The target is a DUF7718 domain-containing protein.

Target sequence: MSATEYVVPLGENARKRHYHESEKGKITAFVVQLEVFVNDQWREVIRYDSAHGFAHMDRYYLDGRKVKKDLNLDLSEALTLADEDIKENWKAYQRVFLEGR

Starting antibody Fv, with VH and VL each numbered sequentially: VH: QVQLVQSGAEVKKPGASVKVSCKASGYTFTKDRIHWVRQAPGQGLEWMGRIKPSSGTTKYAPRLQDRVTMTRDTSTSTVYMELSSLRSEDTAVYYCARDGIEALDYWGQGTTVTVSS VL: DVVMTQSPLSLPVTLGQPASISCKSSQSLLLGFDKNLLNWFQQRPGQSPRRLIYEASNRDSGVPDRFSGSGSGTDFTLKISRVEAEDVGVYYCMQTFKLPYTFGQGTRLEIK

Co-folded model of the target and the binder:
Amino acid sequence: MSATEYVVPLGENARKRHYHESEKGKITAFVVQLEVFVNDQWREVIRYDSAHGFAHMDRYYLDGRKVKKDLNLDLSEALTLADEDIKENWKAYQRVFLEGR
Amino acid sequence: QVQLVQSGAEVKKPGASVKVSCKASGYTFTKDRIHWVRQAPGQGLEWMGRIKPSSGTTKYAPRLQDRVTMTRDTSTSTVYMELSSLRSEDTAVYYCARDGIEALDYWGQGTTVTVSS
Amino acid sequence: DVVMTQSPLSLPVTLGQPASISCKSSQSLLLGFDKNLLNWFQQRPGQSPRRLIYEASNRDSGVPDRFSGSGSGTDFTLKISRVEAEDVGVYYCMQTFKLPYTFGQGTRLEIK
């Protein structure tokens, strides 16, 4: 089993956190999330993870509401999707989060 | 309010099958997964599997995968669990439970299945 | 499969006294850097299980604050600060780190 963890700065007040575990070349667990800095703290905006044994996405809003979506992907596909989605779309996610207060 | 209402008790002979229903209300049926957990008399809890009502896709516990089938009917907001080739050790209370924001937050009332030879 | 081991299996407690239940997992339940995917359920006599604690330490809505969960990785604890008569029942830990979900054997809490 191996584990990988890192943080990627995306902008002044935004970052991606990445974690995954692999075993025999297969992804067995992951967390990839966009965090934005607001009111002196880092807040979760969108999170992809393998909790509960399947890949899903949680969308967070400034008012505390959370929306959950099943990705219906295997973990490797979901990890790739998560990394690319945040890389490509983090600015839009940050804007909606800050405006949907 | 969220409710899961299960079908009534069943008495079966070894080798038969049983199909237990679980009707959901108080939330968007297709949004959340439904799991099945059983409890033999005086024993602990055993996870049997789960179904995604939106697609009908399932995951089963490996010990039961050859004998369990889970289905749903979105028009009635109902899931079903069928266990075949029943044995006396399948005597248990069978629960359905919702997988909402955090796993298994609401449970049905349970359905007693008795398998007697 | 992840093996969940509870202790004690039987816990007689005097009313008003604290109770503590241990749960150990055969592997870490820490997902990444923040979520321990461990849950606690209460099953009162003749009733369905009721979730008390999710993600190791978060109390579910409507659960009295005398219940608290703690721990990380492989070692988890449920505490009841002052046991009341209504707390009689069996308590289960359950991991949701991976399928199949697995439960501890249960701890029967009784008033002595």

Every structure and binding outcome described here is predicted by computation, and none has been measured.

The first candidate, VL K98R in CDR-L3, is predicted to improve binding over the starting design. The lysine has no stable partner, whereas the arginine forms a salt bridge with Glu21 on a target strand, probably helped by its longer reach and broad, charged guanidinium group. VH Arg50 also gains a hydrogen bond to the backbone of target His52. This candidate becomes the current lead.

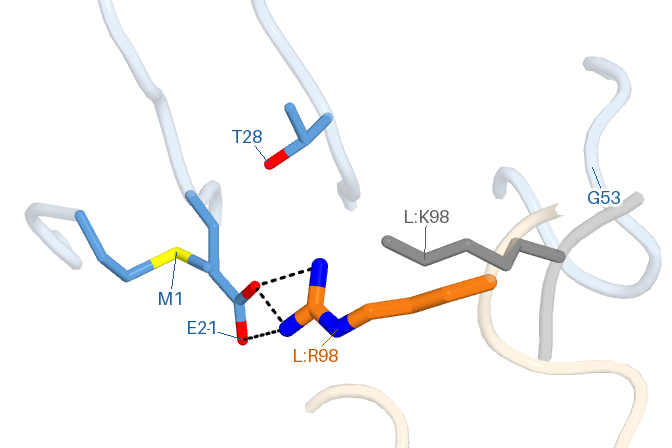
VL K98R with target Glu21, Thr28 and Gly53, showing the old side chain in gray, the new one in orange and target residues in blue. Each close-up shows one of several predicted models, with close polar atoms joined by dashes; a bond that most other predictions lack is treated as absent in the text.

VH R33S/VL F97I, in CDR-H1 and CDR-L3, is predicted to be neutral and is not retained. VH Arg33 packs against target Phe54 and pairs with Asp70, while serine only grazes Asp70. VL Phe97 rests on target Ala29, while isoleucine just brushes Ser50 and Gly53. The VH Arg50 hydrogen bond is also lost. New contacts may compensate: the VH Asp99 backbone bonds to target Lys68, and VL Lys35 engages target Glu44 and Tyr60.

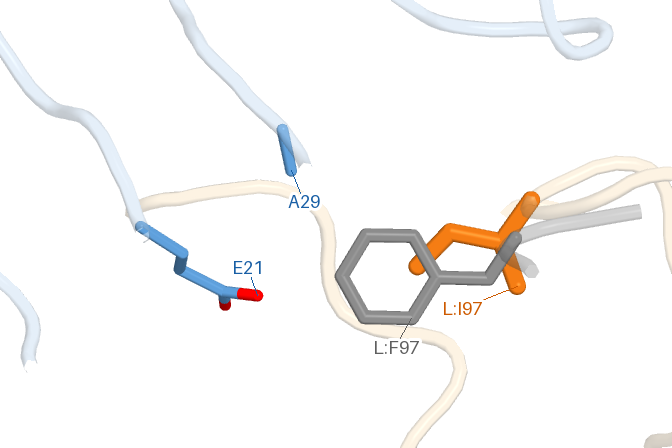
VL F97I with target Glu21 and Ala29.

VL L31V, in CDR-L1, is predicted to destabilize the complex severely. Leucine lies against target Val31, Asp49 and Ala51, and with valine the antibody cannot be placed reliably. Both side chains are hydrophobic, so this single swap suggests that shape matters: the shorter, beta-branched valine may fail to span the patch.

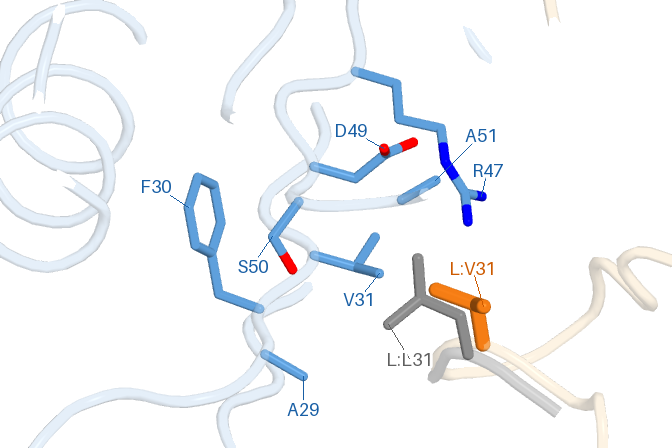
VL L31V beside target Val31, Asp49 and Ala51.

The CDR-L3 swap VL R98F is inferior to the current lead by the score. Phenylalanine has no charge with which to replace the salt bridge from arginine to target Glu21. The antibody adopts a different pose, in which the ring merely skims target Arg95, suggesting that the charge pair helps to orient the Fv.

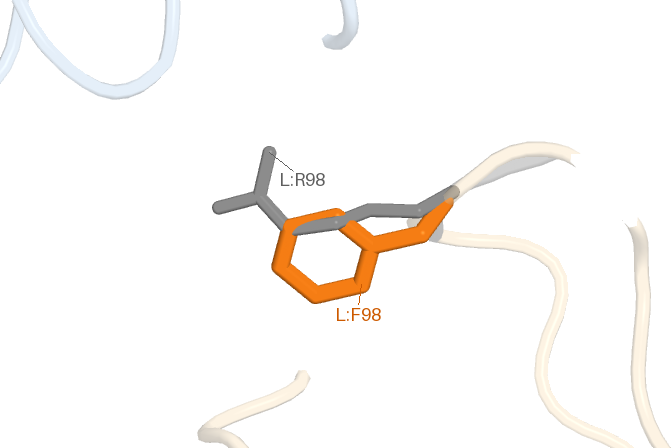
VL R98F, with the old binder laid onto the new pose and no target residue close enough to draw.

VL F33L/Y101L, spanning CDR-L1 and CDR-L3, is predicted to be strongly deleterious. In the current lead, VL Phe33 covers a target strand surface that includes Arg17, His18, Tyr19 and Val31, while VL Tyr101 packs against target His52 and hydrogen-bonds to its backbone. The double leucine variant yields no dependable pose. Loss of flat aromatic surface is a plausible cause, but the effects of the two swaps cannot be separated.

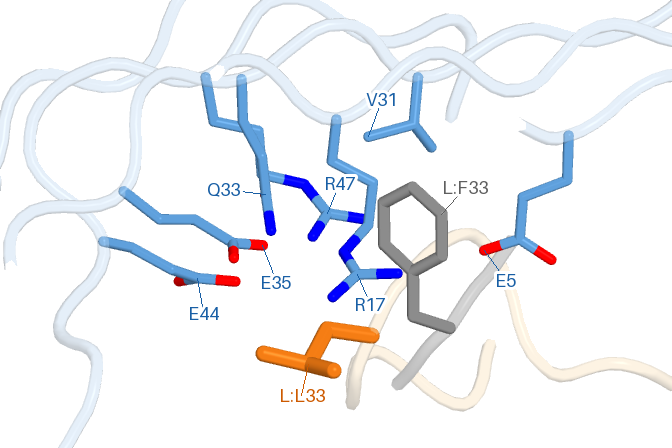
VL F33L with target Glu5, Arg17, Val31 and Gln33.

In the same two loops, VL L31D/Y101Q is predicted to impair binding greatly. No credible complex emerges, so any explanation rests on the old contacts. Aspartate would put a negative charge where leucine meets target Val31, Ala51 and the acidic Asp49, and glutamine would remove the ring beside target His52. The first change looks chemically unfavorable, although this pair does not isolate it.

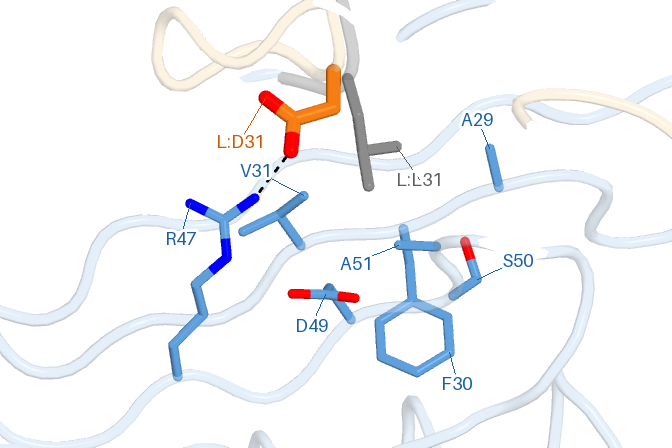
VL L31D near target Val31, Arg47, Asp49 and Ala51.

With VH R33Y/VL R98K, the candidate is far inferior by the score, and its placement on the target is uncertain. The swaps remove VH Arg33, which contacts target Phe54 and Asp70, and VL Arg98, which pairs with target Glu21. Returning to lysine undoes the earlier gain and probably explains part of the drop, but the tyrosine's share is unresolved.

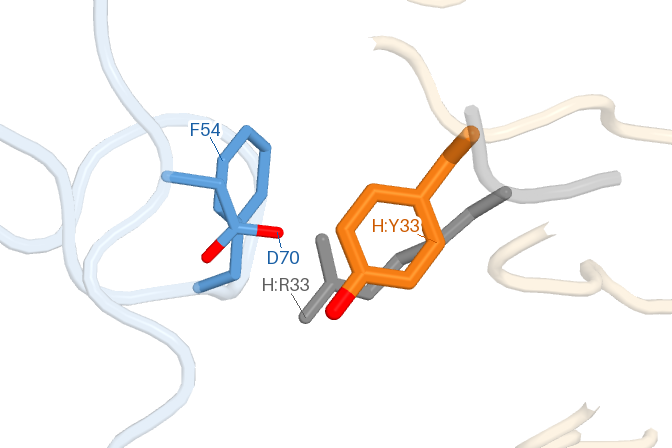
VH R33Y with target Phe54 and Asp70.

VL E55N/Y101T is predicted to leave binding essentially unchanged, so the current lead stands. VL position 55, in CDR-L2, makes no lasting target contact with either side chain. Threonine at VL 101 gives up the tyrosine's packing and hydrogen bond at target His52. Meanwhile VH Glu102 gains a hydrogen bond to that histidine, though it also nears the like-charged target Asp58. The tyrosine thus appears dispensable, perhaps when another residue attends to the histidine.

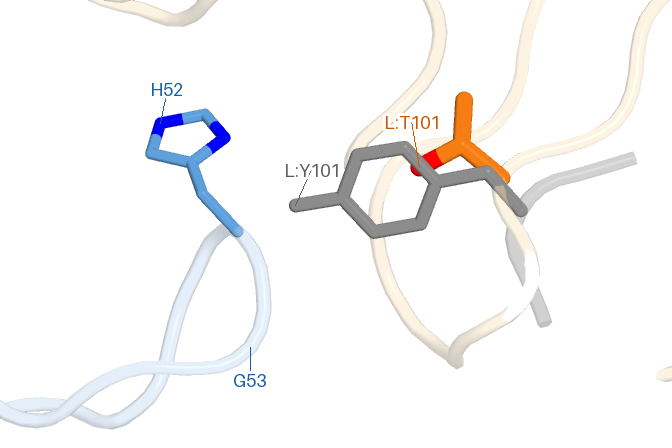
VL Y101T with target His52 and Gly53.

VH I101D/VL T96D, in CDR-H3 and CDR-L3, is predicted to stabilize the complex. VH Ile101 packs against target Phe54, His56 and Lys68 and bonds through its backbone to His52; the aspartate instead makes a backbone hydrogen bond to Lys68. VL Asp96 keeps the threonine's backbone-to-backbone bond with target His52 and adds packing there. VH Asp99 gains a hydrogen bond to this histidine as VH Arg50 loses its own. Acidic groups may suit the nearby target lysines, but neither swap can be credited alone. Both enter the current lead.

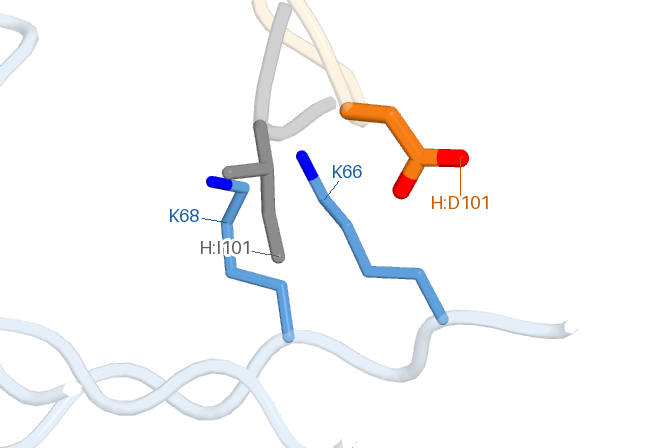
VH I101D with target Lys66 and Lys68, the old binder laid onto the new pose.

The CDR-L1 pair VL G32I/D34Y is predicted to be highly deleterious. VL Gly32 lies just within reach of target Tyr19 and Val31, and VL Asp34 forms a salt bridge with target Arg47 despite the nearby Glu44. After the swaps, no pose is well supported. Isoleucine may crowd the site or restrict the loop's backbone, while tyrosine cannot preserve the charge pair.

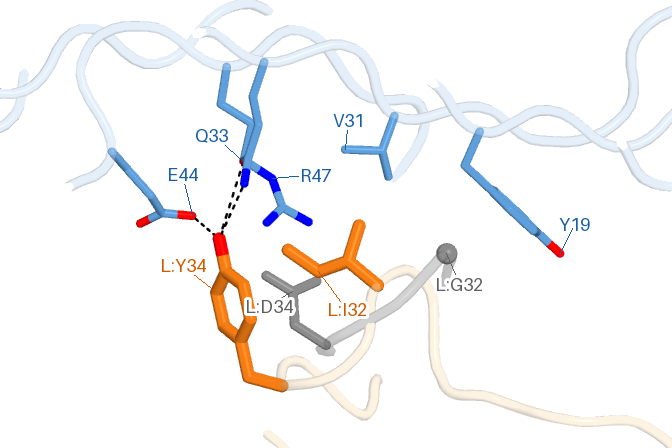
VL G32I/D34Y with target Tyr19, Val31, Glu44 and Arg47.

VH A103P/VL L31Y is predicted to impair binding severely. In CDR-H3, proline and alanine alike make only marginal contact with target His52. VL Tyr31 keeps the leucine's partners, extends to target Ala29 and Ser50, and hydrogen-bonds to Phe30, Ser50 and Ala51. Elsewhere, VL Phe97 leaves target Ala29, and target His52 loses its bonds to VH Asp99 and the VL Asp96 backbone, although other hydrogen bonds form. The contacts do not readily explain so large a drop; the bulky ring or the rigid proline may displace neighboring loops.

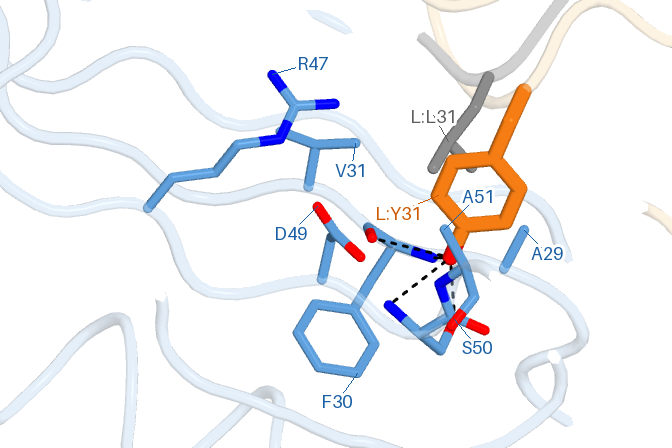
VL L31Y among target Ala29, Phe30, Val31, Asp49, Ser50 and Ala51.

VH R33Y/K52I, in CDR-H1 and CDR-H2, is predicted to destabilize the complex. Tyrosine preserves the arginine's packing against target Phe54 and also reaches Lys68. Isoleucine, however, loses the lysine's salt bridge to target Asp70 and hydrogen bond to Asn72, keeping only a glancing contact with Asp70. Hydrogen bonds around target His52 also rearrange. Removing a charged partner from this polar site is a reasonable explanation, though the tyrosine may contribute.

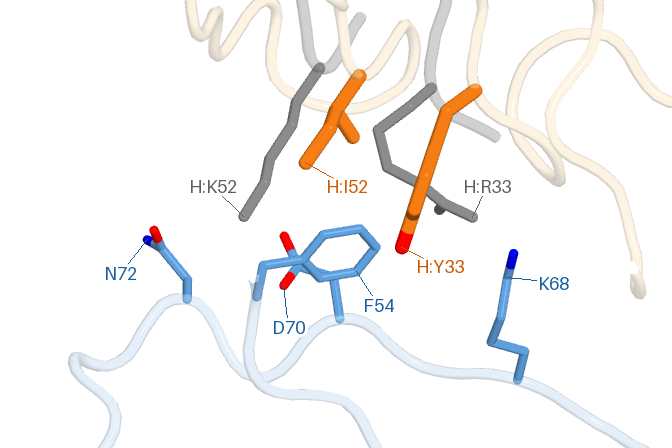
VH R33Y/K52I with target Phe54, Lys68, Asp70 and Asn72.

The candidate carrying VH A103T/VL D96Y is greatly inferior by the score. Threonine, like alanine, scarcely meets target His52. Tyrosine still packs against that histidine but loses the backbone-to-backbone hydrogen bond, possibly because its bulk holds the main chains apart. A bond from VH Arg50 to the target His52 backbone and a salt bridge from VH Asp101 to target Lys66 appear without rescuing the pair.

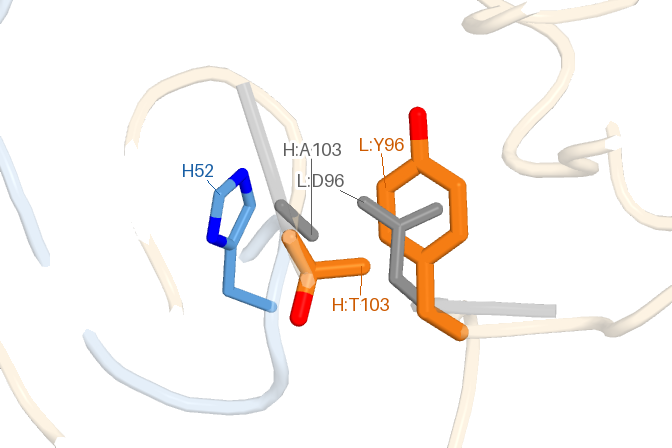
VH A103T/VL D96Y around target His52.

VL F97K/Y101F, both in CDR-L3, is predicted to be beneficial. VL Lys97 trades the phenylalanine's packing against target Ala29 for a salt bridge with Glu21, and VL Arg98 gains one with target Glu23. VL Phe101 keeps a ring against target His52 without the tyrosine's hydrogen bond. VH Ala103 now packs against that histidine while VL Asp96 ceases to, and VH Lys52 loses its bond to target Asn72. Better charge matching with the glutamates may underlie the gain, though neither swap is tested alone. This candidate becomes the current lead.

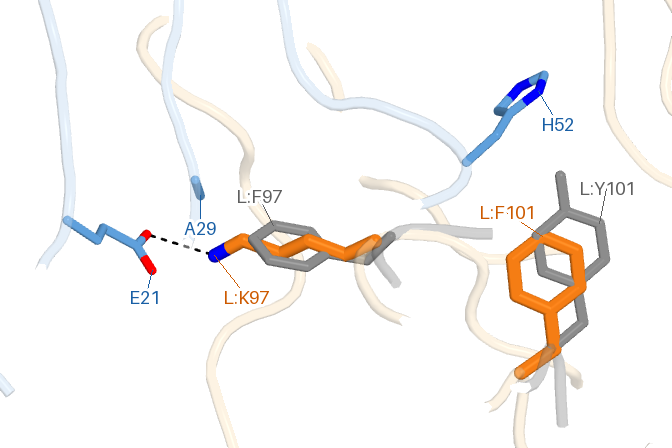
VL F97K/Y101F with target Glu21, Ala29 and His52.

On its own, VL G32E is predicted to destabilize the complex greatly. The CDR-L1 glycine sits lightly against target Tyr19 and Val31. With glutamate the antibody docks differently, and the new residue forms salt bridges with target Arg59 and Lys69 and contacts Met57 and Tyr93. Taken with the earlier isoleucine variant, this suggests that the original pose needs the small size or backbone freedom of glycine.

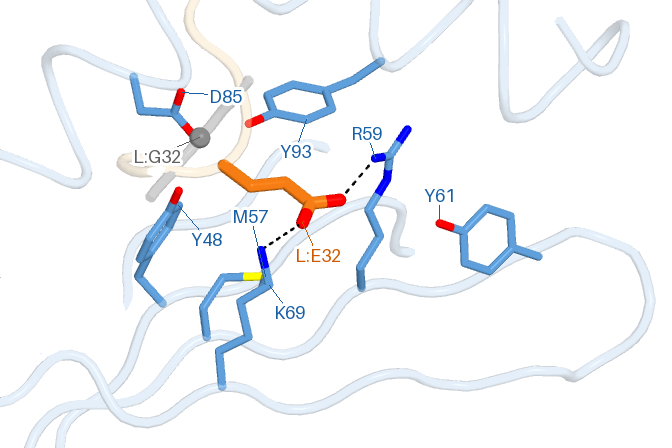
VL G32E with target Met57, Arg59, Lys69 and Tyr93, the old binder laid onto the new pose.

VL R98N is predicted to impair binding. In the current lead, this CDR-L3 arginine pairs with target Glu21 and Glu23 and both packs against and hydrogen-bonds to Thr28. The short, neutral asparagine ends up in another pose, faintly touching target Ala92 and Arg95. As with phenylalanine, the result points to a need for a long, positively charged side chain.

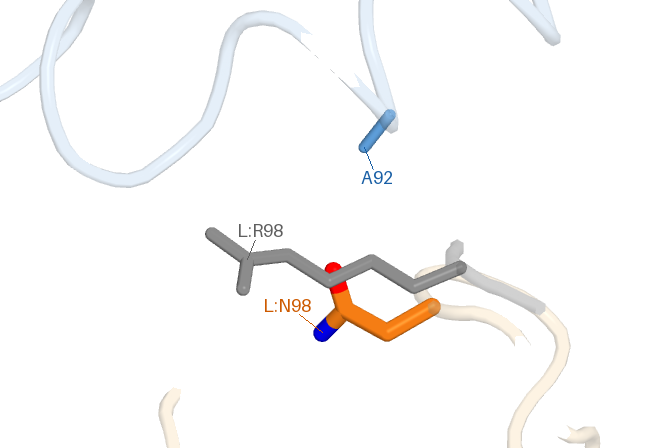
VL R98N with target Ala92, the old binder laid onto the new pose.

In CDR-L1, VL F33L/D34G is predicted to be deleterious. Phenylalanine spans target Arg17, His18, Tyr19 and Val31, whereas leucine reaches only Arg17. Glycine relieves the aspartate's proximity to target Glu44 but forfeits its salt bridge with Arg47. A new bond from the VL Leu31 backbone to target Arg47 apparently does not offset the combined losses.

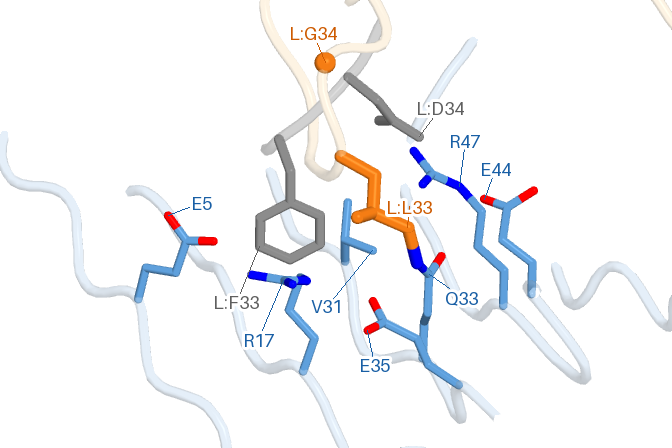
VL F33L/D34G with target Arg17, Val31, Glu44 and Arg47.

VL F33Y/K35S, in the same loop, is far inferior to the current lead by the score. Tyrosine packs against target Glu5 and Arg17 and bonds to the His18 backbone, but gives up the phenylalanine's packing with Tyr19 and Val31. Serine replaces the lysine's packing against target Arg47 with a hydrogen bond and removes a positive charge near Arg47 and Lys66. These polar changes look favorable, so lost packing may be responsible, but the contacts do not fully explain the size of the effect.

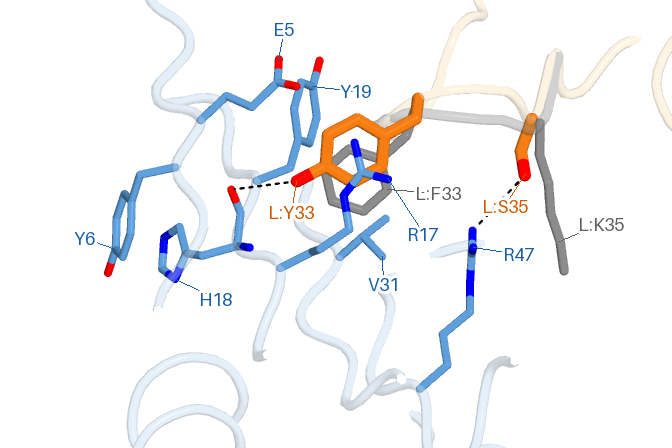
VL F33Y/K35S with target Glu5, Arg17, His18, Tyr19, Val31 and Arg47.

The best design overall carries VH I101D and VL T96D/F97K/K98R/Y101F. It is far superior to the starting design by the score, and its interface is predicted with confidence.

Final sequence: VH: QVQLVQSGAEVKKPGASVKVSCKASGYTFTKDRIHWVRQAPGQGLEWMGRIKPSSGTTKYAPRLQDRVTMTRDTSTSTVYMELSSLRSEDTAVYYCARDGDEALDYWGQGTTVTVSS VL: DVVMTQSPLSLPVTLGQPASISCKSSQSLLLGFDKNLLNWFQQRPGQSPRRLIYEASNRDSGVPDRFSGSGSGTDFTLKISRVEAEDVGVYYCMQDKRLPFTFGQGTRLEIK

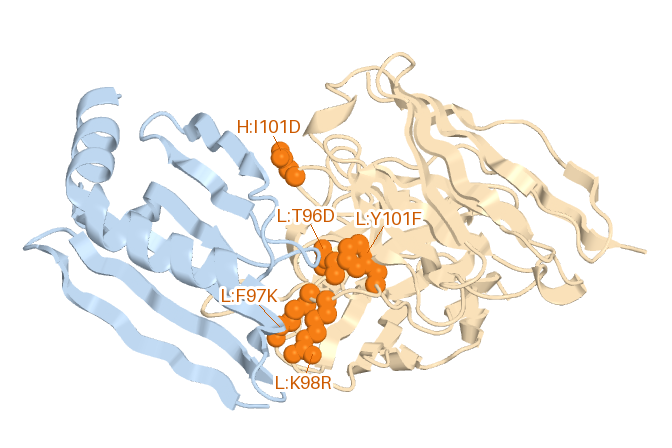
The whole final complex, with the target in pale blue, the binder in pale orange and side chains that differ from the start as orange spheres.

The predictions favor a binder whose CDR-L1 fits the target's strands closely: leucine at VL 31 against target Val31, Asp49 and Ala51, glycine at VL 32, and phenylalanine at VL 33 across target Arg17 to Tyr19, with VL Asp34 and Lys35 beside target Arg47. In CDR-L3 they favor positive charge facing target Glu21 and Glu23, supplied by arginine at VL 98 together with lysine at VL 97. Single swaps support the preferences at VL 31, 32 and 98; the others are inferred from paired swaps.

Around the target's His52 loop, the favored arrangement combines a backbone hydrogen bond from VL Asp96, a hydrogen bond from VH Asp99, and packing from VH Ala103 and VL Phe101. Aspartate appears suitable at VH 101, as does lysine at VH 52 opposite target Asp70. VH 33, VL 97 and VL 101 tolerate some substitutions, depending on the accompanying swap. The predictions argue against resizing or charging VL Leu31, adding a side chain at VL 32, removing the charge at VL 98, and probably placing a bulky ring at VL 96, even where a swap brings new hydrogen bonds or salt bridges.